# Reshaping a minibinder against UPF0102 protein ENN08_02045

The starting design is a helical minibinder of 89 residues that lays its second helix across UPF0102 protein ENN08_02045, from Bacteroidota. All structures and outcomes here are computed predictions, untested by experiment.

Target sequence: MAEHNELGKSGEQIAIEHLTNKGYKILETNWRAGRFEIDIIAQVNKQIIVAEVKTRTSNYLMEPEAAVTKDKRRMLIKAADIYVQRHNIDLEVRFDIISIVISKEEFRINHIEDAFYPMM

Starting design: MDFRRELNELKKLAEKDDEGLFFLRRKVLRIMREIAEENGDEEEFEEAKERLRKLDEKLYEYYENGGKFDYPEYVEKLMKIFEEFEEAQ

Predicted structure:
Amino acid sequence: MAEHNELGKSGEQIAIEHLTNKGYKILETNWRAGRFEIDIIAQVNKQIIVAEVKTRTSNYLMEPEAAVTKDKRRMLIKAADIYVQRHNIDLEVRFDIISIVISKEEFRINHIEDAFYPMM
Amino acid sequence: MDFRRELNELKKLAEKDDEGLFFLRRKVLRIMREIAEENGDEEEFEEAKERLRKLDEKLYEYYENGGKFDYPEYVEKLMKIFEEFEEAQ
């Protein structure tokens, strides 16, 4: 089953609308190259945004801290590199996590910008 | 200009793994673009990008096929491209 709220929106649709409302230009959705996958690739302020979308159903007992595993982080780095090389892009890349908690009639977005900068 | 400090930190990381290497490359490209835009020297920037594309052929092969990758050698060549571009300004 896809994770949709009562309005029929998936987590990815919610994330796309969130980014668009913030002035991002959506370049790709569900981009794939072999084993590499990226949920959303967008552009804002001369910067490429690679966004991983994590969707959860609310249970009020637990707030998700949406950490991406080390293996997923490595995959996203390589995937982003392949994308920018193939498209001859010379911009910086920012990696974001968009965590969405869906309940019956609403959703909550936690957009973590720059989640993978190595000098944390 | 603080880019030197950030570049030095990224160089250390890049000599060890793909994550640091990726961010070092993107930062170097951004810095070169900004310098070229400020100086109006698009030709030098395009030449530097072409040298980087040739260097990256081995990186792309590594991503596709796995195996071993010489991170220090790549970083050395990347920084040489940057330094020669910078000197040409």
């Amino acid at each position: 089953m896809a994770e949709h709220n009562e309005l029929g929106k998936s987590g990815e649709q919610i994330a796309i609308e969130h980014l668009t409302n913030k002035g991002y230009k959506i370049l790709e959705t569900n981009w794939r190259a072999g084993r590499f996958e990226i949920d959303i690739i967008a552009q804002v302020n001369k910067q490429i945004i690679v966004a991983e979308v994590k969707t959860r159903t609310s249970n009020y007992l637990m707030e998700p801290e949406a950490a991406v595993t080390k293996d997923k982080r490595r995959m996203l780095i390589k995937a982003a590199d392949i994308y920018v090389q193939r498209h001859n892009i010379d911009l910086e890349v920012r990696f974001d996590i968009i965590s969405i908690v869906i309940s019956k009639e609403e959703f909550r977005i936690n957009h973590i910008e720059d989640a993978f900068y190595p000098m944390m | 200009m603080d880019f030197r400090r950030e570049l030095n930190e990224l160089k250390k990381l890049a000599e060890k793994d793909d994550e640091g290497l990726f961010f070092l490359r993107r930062k170097v490209l951004r810095i070169m673009r900004e310098i070229a835009e400020e100086n109006g020297d698009e030709e030098e920037f395009e030449e530097a990008k072409e040298r980087l594309r040739k260097l990256d052929e081995k990186l792309y092969e590594y991503y596709e096929n796995g195996g071993k990758f010489d991170y220090p050698e790549y970083v050395e060549k990347l920084m040489k491209i940057f330094e020669e571009f910078e000197e040409a300004q």

Residues belong to the binder unless marked as the target's. On helix 2, Phe22 and Phe23 rest on a nonpolar patch around target Ile77 and Phe95. Asp18 and Glu19 pair with target Lys78 and Arg73, while Arg25, Arg26, Lys27, Arg30 and Arg33 face an acidic region formed by target Asp81, Asp90 and Glu92. Helix 1 meets the target's Tyr117 to Met119 loop, and helix 3 runs alongside the target from its Asp90 to its Lys78.

Each step modifies the template, meaning the best design so far, and is judged against it.

## Step 1: R33Q+K49Y

Q: Could you tell me whether R33Q+K49Y is likely to hurt the interaction?

A: Yes, it is predicted to hurt badly. Arg33 and Lys49, on helices 2 and 3, both form salt bridges with target Asp90. Gln33 offers it only a hydrogen bond, and Tyr49 bonds to target Asn88 instead. This acidic loop residue probably favors positive partners.

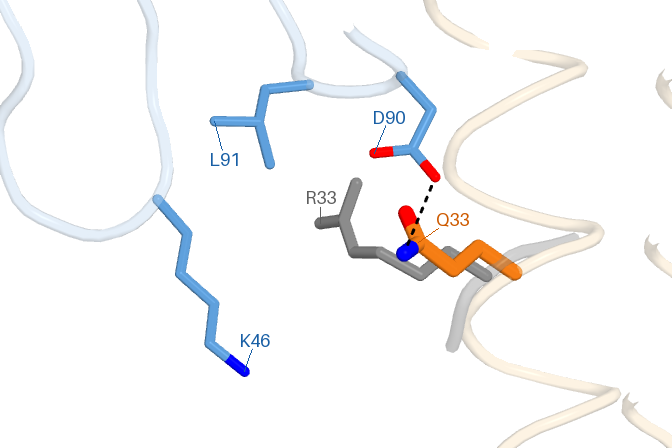
R33Q near target Lys46, Asp90 and Leu91, with the old side chain gray, the new one orange and target residues blue. Here and below, any dashes link polar atoms that lie close in one sampled model; the text follows the consensus of the predictions, so the two can differ.

## Step 2: L10I+F22M

Q: After L10I+F22M, does the binder bind more or less avidly?

A: Far less avidly, the prediction says. In the template, Leu10 on helix 1 only grazes target Tyr117 and Pro118, whereas Phe22 nestles among target Ile77, Ala80, Asp81, Val93 and Phe95. The variant cannot be placed reliably, so its new contacts are unknown.

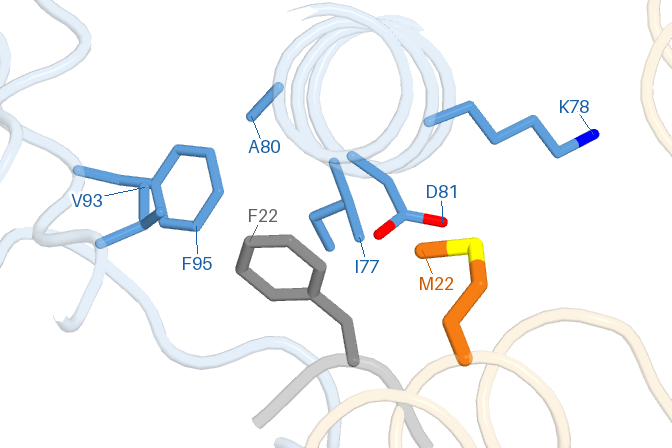
F22M amid target Ile77, Ala80, Val93 and Phe95.

## Step 3: F22M+L59Y

Q: If F22M+L59Y were the only difference from the template, would binding remain the same?

A: No, predicted binding would fall sharply. Leu59 on helix 3 scarcely reaches target Asp81 beforehand, and again no dependable complex emerges afterward. Suspicion falls on the shared F22M, since flexible methionine may fill the patch poorly compared with a flat ring.

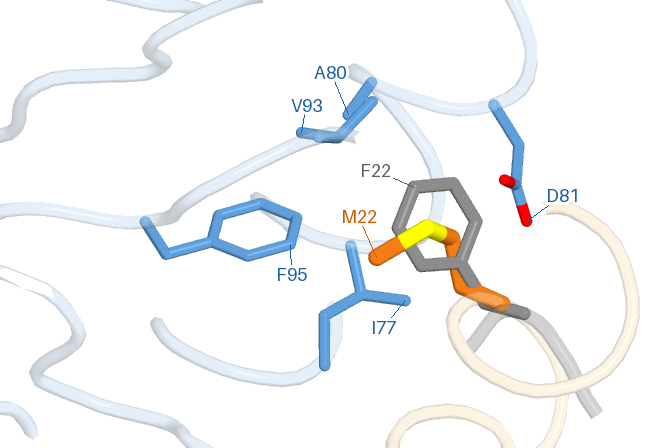
F22M beside target Ile77, Asp81 and Phe95.

## Step 4: F22P+R26K

Q: Is F22P+R26K likely to harm the interaction?

A: Yes, severe harm is expected, and the binder's placement becomes uncertain. Proline removes the ring and may distort helix 2. Arg26 normally lies against target Val84 and Glu92 and hydrogen-bonds to the backbone of target Ile89 and Leu91, an arrangement lysine may struggle to copy.

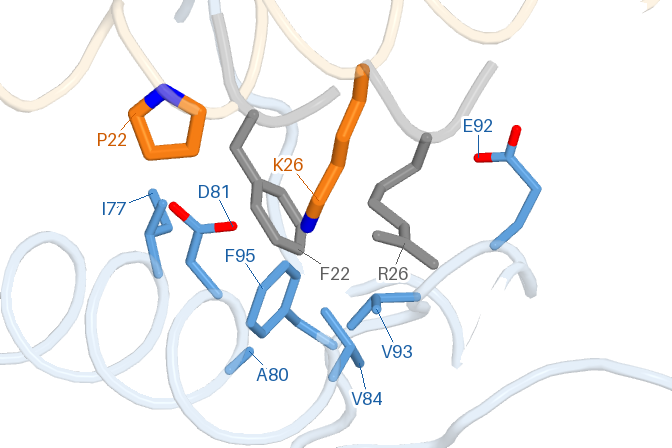
F22P+R26K with target Ile77, Val84, Glu92 and Phe95.

## Step 5: F22M+Y63D

Q: With F22M+Y63D, is the target held more or less tightly?

A: Much less tightly, as modelled. Tyr63 on helix 3 leans on target Lys78 and hydrogen-bonds to target Asp81. Aspartate there might repel that acid, compounding the loss of Phe22, but there is no trustworthy structure to check.

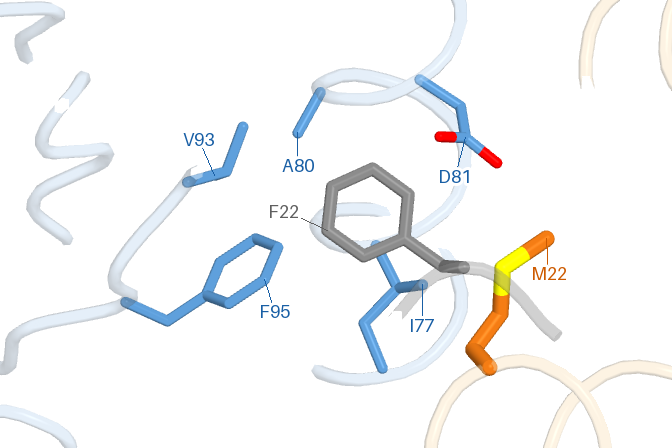
F22M and nearby target Ala80, Asp81 and Val93.

## Step 6: Y60W+Y63I

Q: Would binding stay the same with only Y60W+Y63I changed?

A: Yes, it is predicted to stay about level. On helix 3, Trp60 keeps tyrosine's contact with target Ile82 and adds packing and a hydrogen bond with target Gln85. Ile63 retains target Lys78 but loses target Asp81. Gain and loss may cancel, and the starting design remains the template.

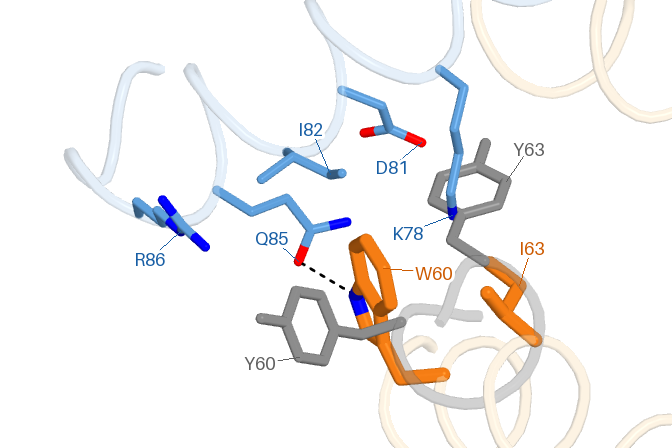
Y60W+Y63I facing target Lys78, Asp81, Ile82 and Gln85.

## Step 7: R53K+Y60F

Q: Could you say whether R53K+Y60F is likely to hurt the interaction?

A: No, it is actually predicted to help. On helix 3, Lys53 preserves arginine's hydrogen bond to target Asn88. Phe60 extends its packing from target Ile82 to target Asp81 and Gln85, and Glu19 gains contact with target Ile77. Shedding the hydroxyl may let the ring settle better, though neither substitution is tested alone. Both enter the template.

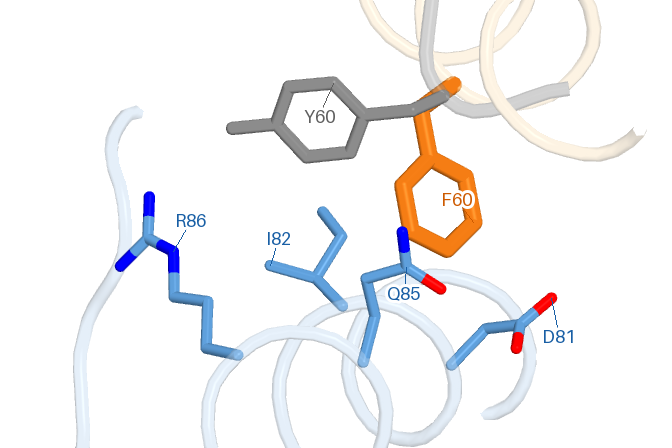
Y60F beside target Asp81, Ile82 and Gln85.

## Step 8: F22Y+K27Y

Q: After F22Y+K27Y, is binding more or less avid?

A: Far less avid, by prediction. Tyr22 loses touch with target Ala80 and Val93, suggesting that a hydroxyl fits this nonpolar spot poorly. Tyr27 gives up the salt bridge to target Glu92, and neighboring Arg26 slips from target Val84 and Ile89.

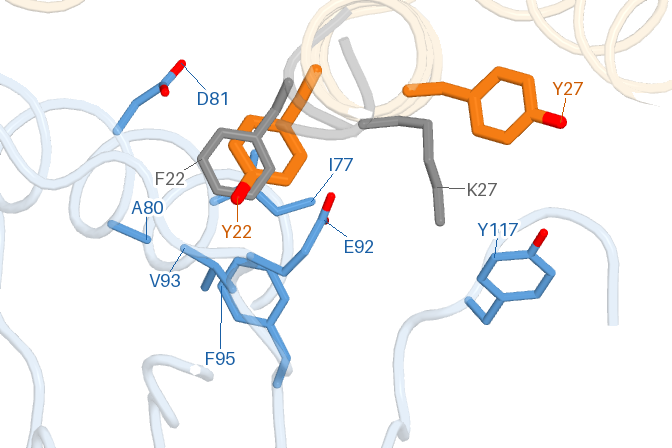
F22Y+K27Y with target Ala80, Glu92, Val93 and Phe95.

## Step 9: K49R+F60R

Q: If only K49R+F60R distinguished a design from the template, would binding hold steady?

A: No, it is expected to decrease. Arg49 stays positive, yet trades the salt bridge with target Asp90 for a hydrogen bond to the backbone of target Asn88. Arg60 finds no lasting partner where phenylalanine covers target Ile82 and its neighbors. Either loss could matter.

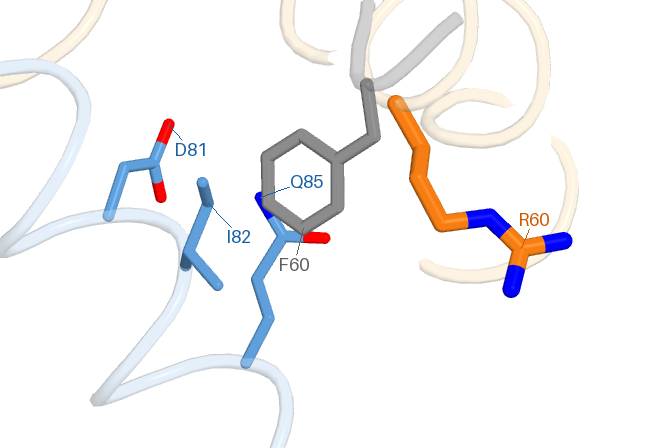
F60R near target Asp81, Ile82 and Gln85.

## Step 10: L10F+L59V

Q: Would you expect L10F+L59V to hurt the interaction?

A: No, the computed interaction improves. Leu10 touches target Met119 in this template, while Phe10 sits on target Pro118, and Arg26 gains packing against target Glu92. Val59, like leucine, hardly reaches target Asp81. Aromatic rings often stack well on proline, a plausible explanation, although the two effects cannot be separated. Both substitutions are carried forward.

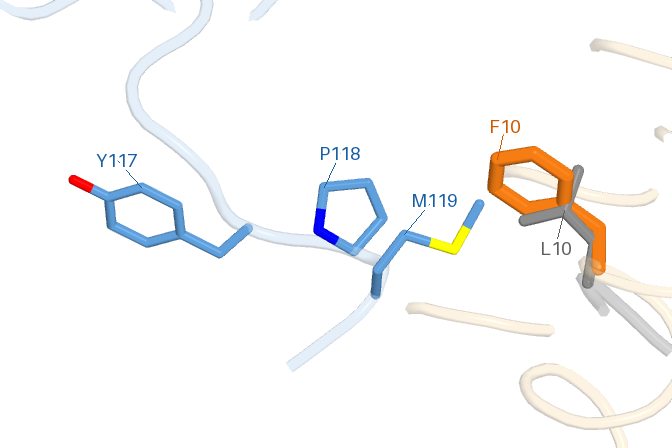
L10F alongside target Tyr117, Pro118 and Met119.

## Step 11: E19V+V59R

Q: Does E19V+V59R make the binder grip more or less firmly?

A: Less firmly, according to the prediction. Val19 touches target Ile77 but cannot keep glutamate's salt bridge to target Arg73. Arg59 pairs with target Asp81 while Arg25 loses that same partner, so the new bridge may merely replace an old one. Phe45 also leaves target Asp90.

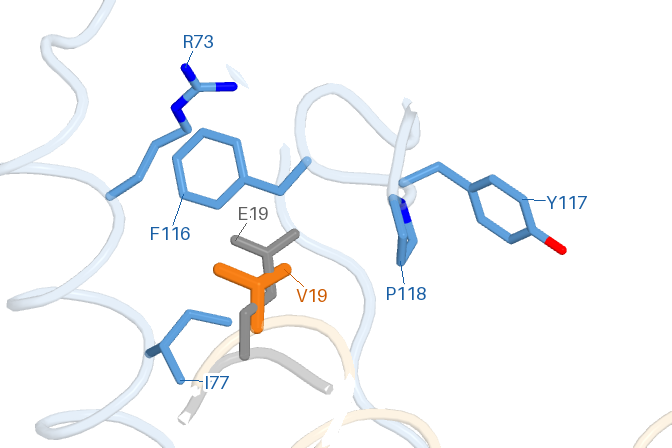
E19V near target Arg73, Ile77 and Pro118.

## Step 12: D56Q+V59R

Q: With D56Q+V59R as the sole difference, would binding be unchanged?

A: Yes, roughly, as computed. Asp56 on helix 3 only brushes target Gln85, whereas Gln56 rests against it and hydrogen-bonds to target Asp81. Arg59 has no stable contact this time, and Arg25 swaps its bridge to target Asp81 for a hydrogen bond to target Gln85. The exchanges appear to balance, and the template stands.

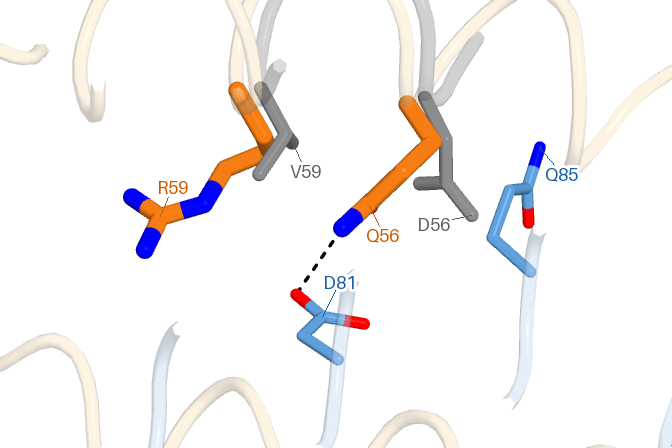
D56Q+V59R with target Asp81 and Gln85.

## Step 13: E19V+K27L

Q: May I ask whether E19V+K27L is likely to weaken the interaction?

A: Yes, weaker binding is predicted. Val19 again exchanges target Arg73 for target Ile77, and Leu27 lets go of target Glu92. Asp18 picks up a salt bridge with target Arg74, apparently too little to offset the missing charge pairs.

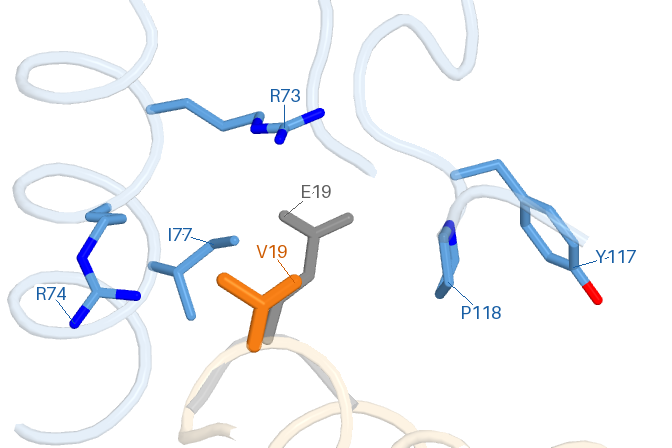
E19V beside target Arg73, Arg74 and Ile77.

## Step 14: F22Y+K27V

Q: Following F22Y+K27V, does the binder bind more or less avidly?

A: Much less avidly, in the prediction. Tyr22 again misses target Ala80 and Val93, and Val27 abandons target Glu92. Phe23 also loses target Phe95, and Arg26 packs less extensively. The echo of step 8 implicates the added hydroxyl, the missing lysine, or both.

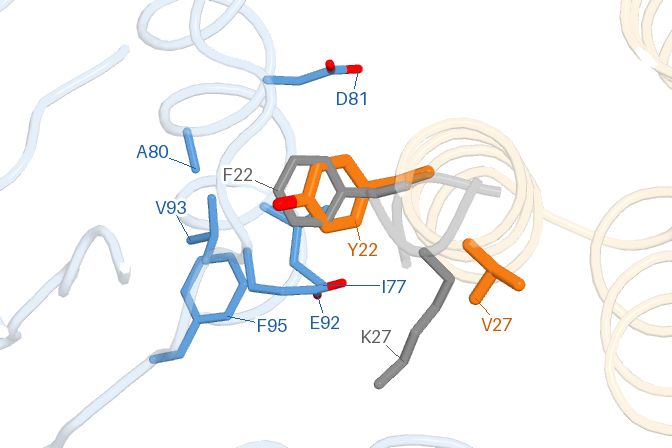
F22Y+K27V among target Ile77, Ala80, Glu92 and Val93.

## Step 15: K53L+E64W

Q: If K53L+E64W were the only change, would binding remain the same?

A: Yes, modelled binding would be about the same. Leu53 trades the hydrogen bond to target Asn88 for packing against target Gln85. On helix 3, Glu64 just skims target Arg35, while Trp64 reaches target Ala33, Phe36 and Ile82. The contacts do not explain why this extra packing brings no gain, and neither substitution is kept.

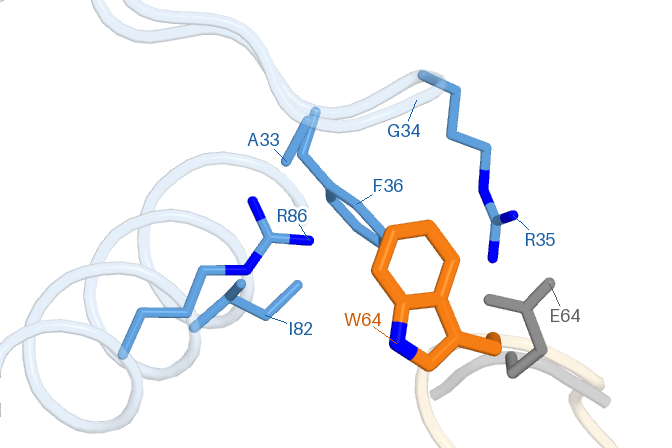
E64W near target Ala33, Arg35, Phe36 and Ile82.

## Step 16: F22L+R26L

Q: Is F22L+R26L likely to damage the interaction?

A: Yes, the predicted damage is large. Leu22 keeps target Ile77, Asp81 and Phe95 but falls short of target Ala80 and Val93. Leu26 touches target Val93, yet its side chain cannot donate arginine's hydrogen bonds to the target loop. Phe23 loses target Ile77 as well. Nonpolar character alone seems insufficient here.

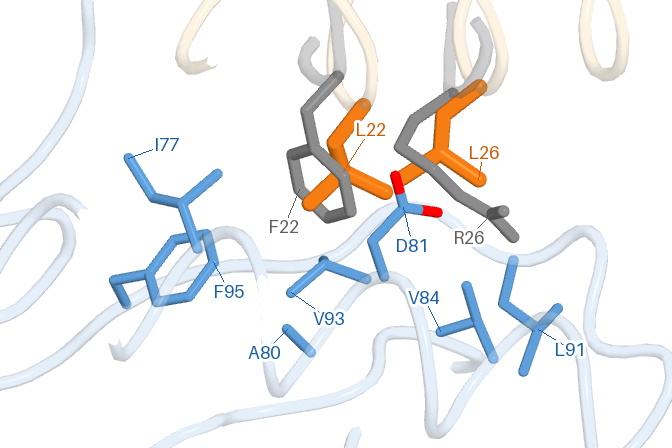
F22L+R26L with target Ala80, Val84, Leu91 and Val93.

## The resulting design

The best design overall comes from step 10. It carries L10F+R53K+L59V+Y60F and is predicted to bind better than the start, with a confidently modelled interface.

Final sequence: MDFRRELNEFKKLAEKDDEGLFFLRRKVLRIMREIAEENGDEEEFEEAKERLKKLDEKVFEYYENGGKFDYPEYVEKLMKIFEEFEEAQ

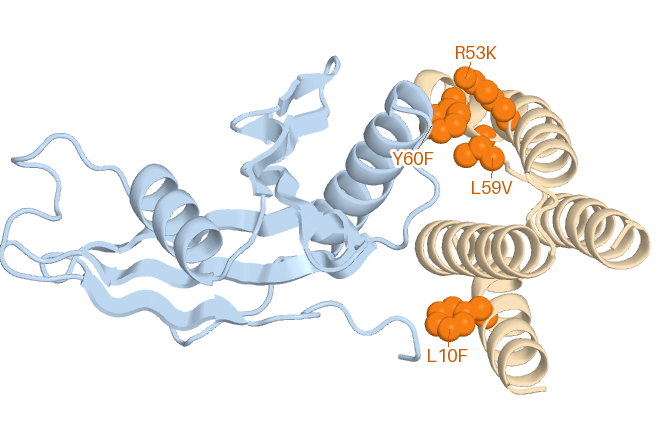
The whole final complex, with the target pale blue, the binder pale orange and side chains that differ from the start as orange spheres.

## What this target wants from a binder

The predictions favor phenylalanine at position 22, reaching target Ala80 and Val93, with Phe23 beside it. Every design with methionine, proline, tyrosine or leucine there fares far worse, although each also carries a second substitution.

Around this core, they favor complementary polar groups: Glu19 for target Arg73, Lys27 for target Glu92, Arg33 and Lys49 for target Asp90, and Arg26 for the target's loop backbone. On the flanks, the preferred design places Phe10 against target Pro118 and Phe60 against target Ile82. Positions 53, 56, 59, 63 and 64 appear more tolerant.

The changes to avoid, on this computed evidence, are replacing Phe22 or Arg26, exchanging those charged residues for neutral ones, and putting arginine in place of the ring at position 60. New contacts at the edge do not necessarily improve predicted binding, so preserve the aromatic core and its surrounding charge pairs first.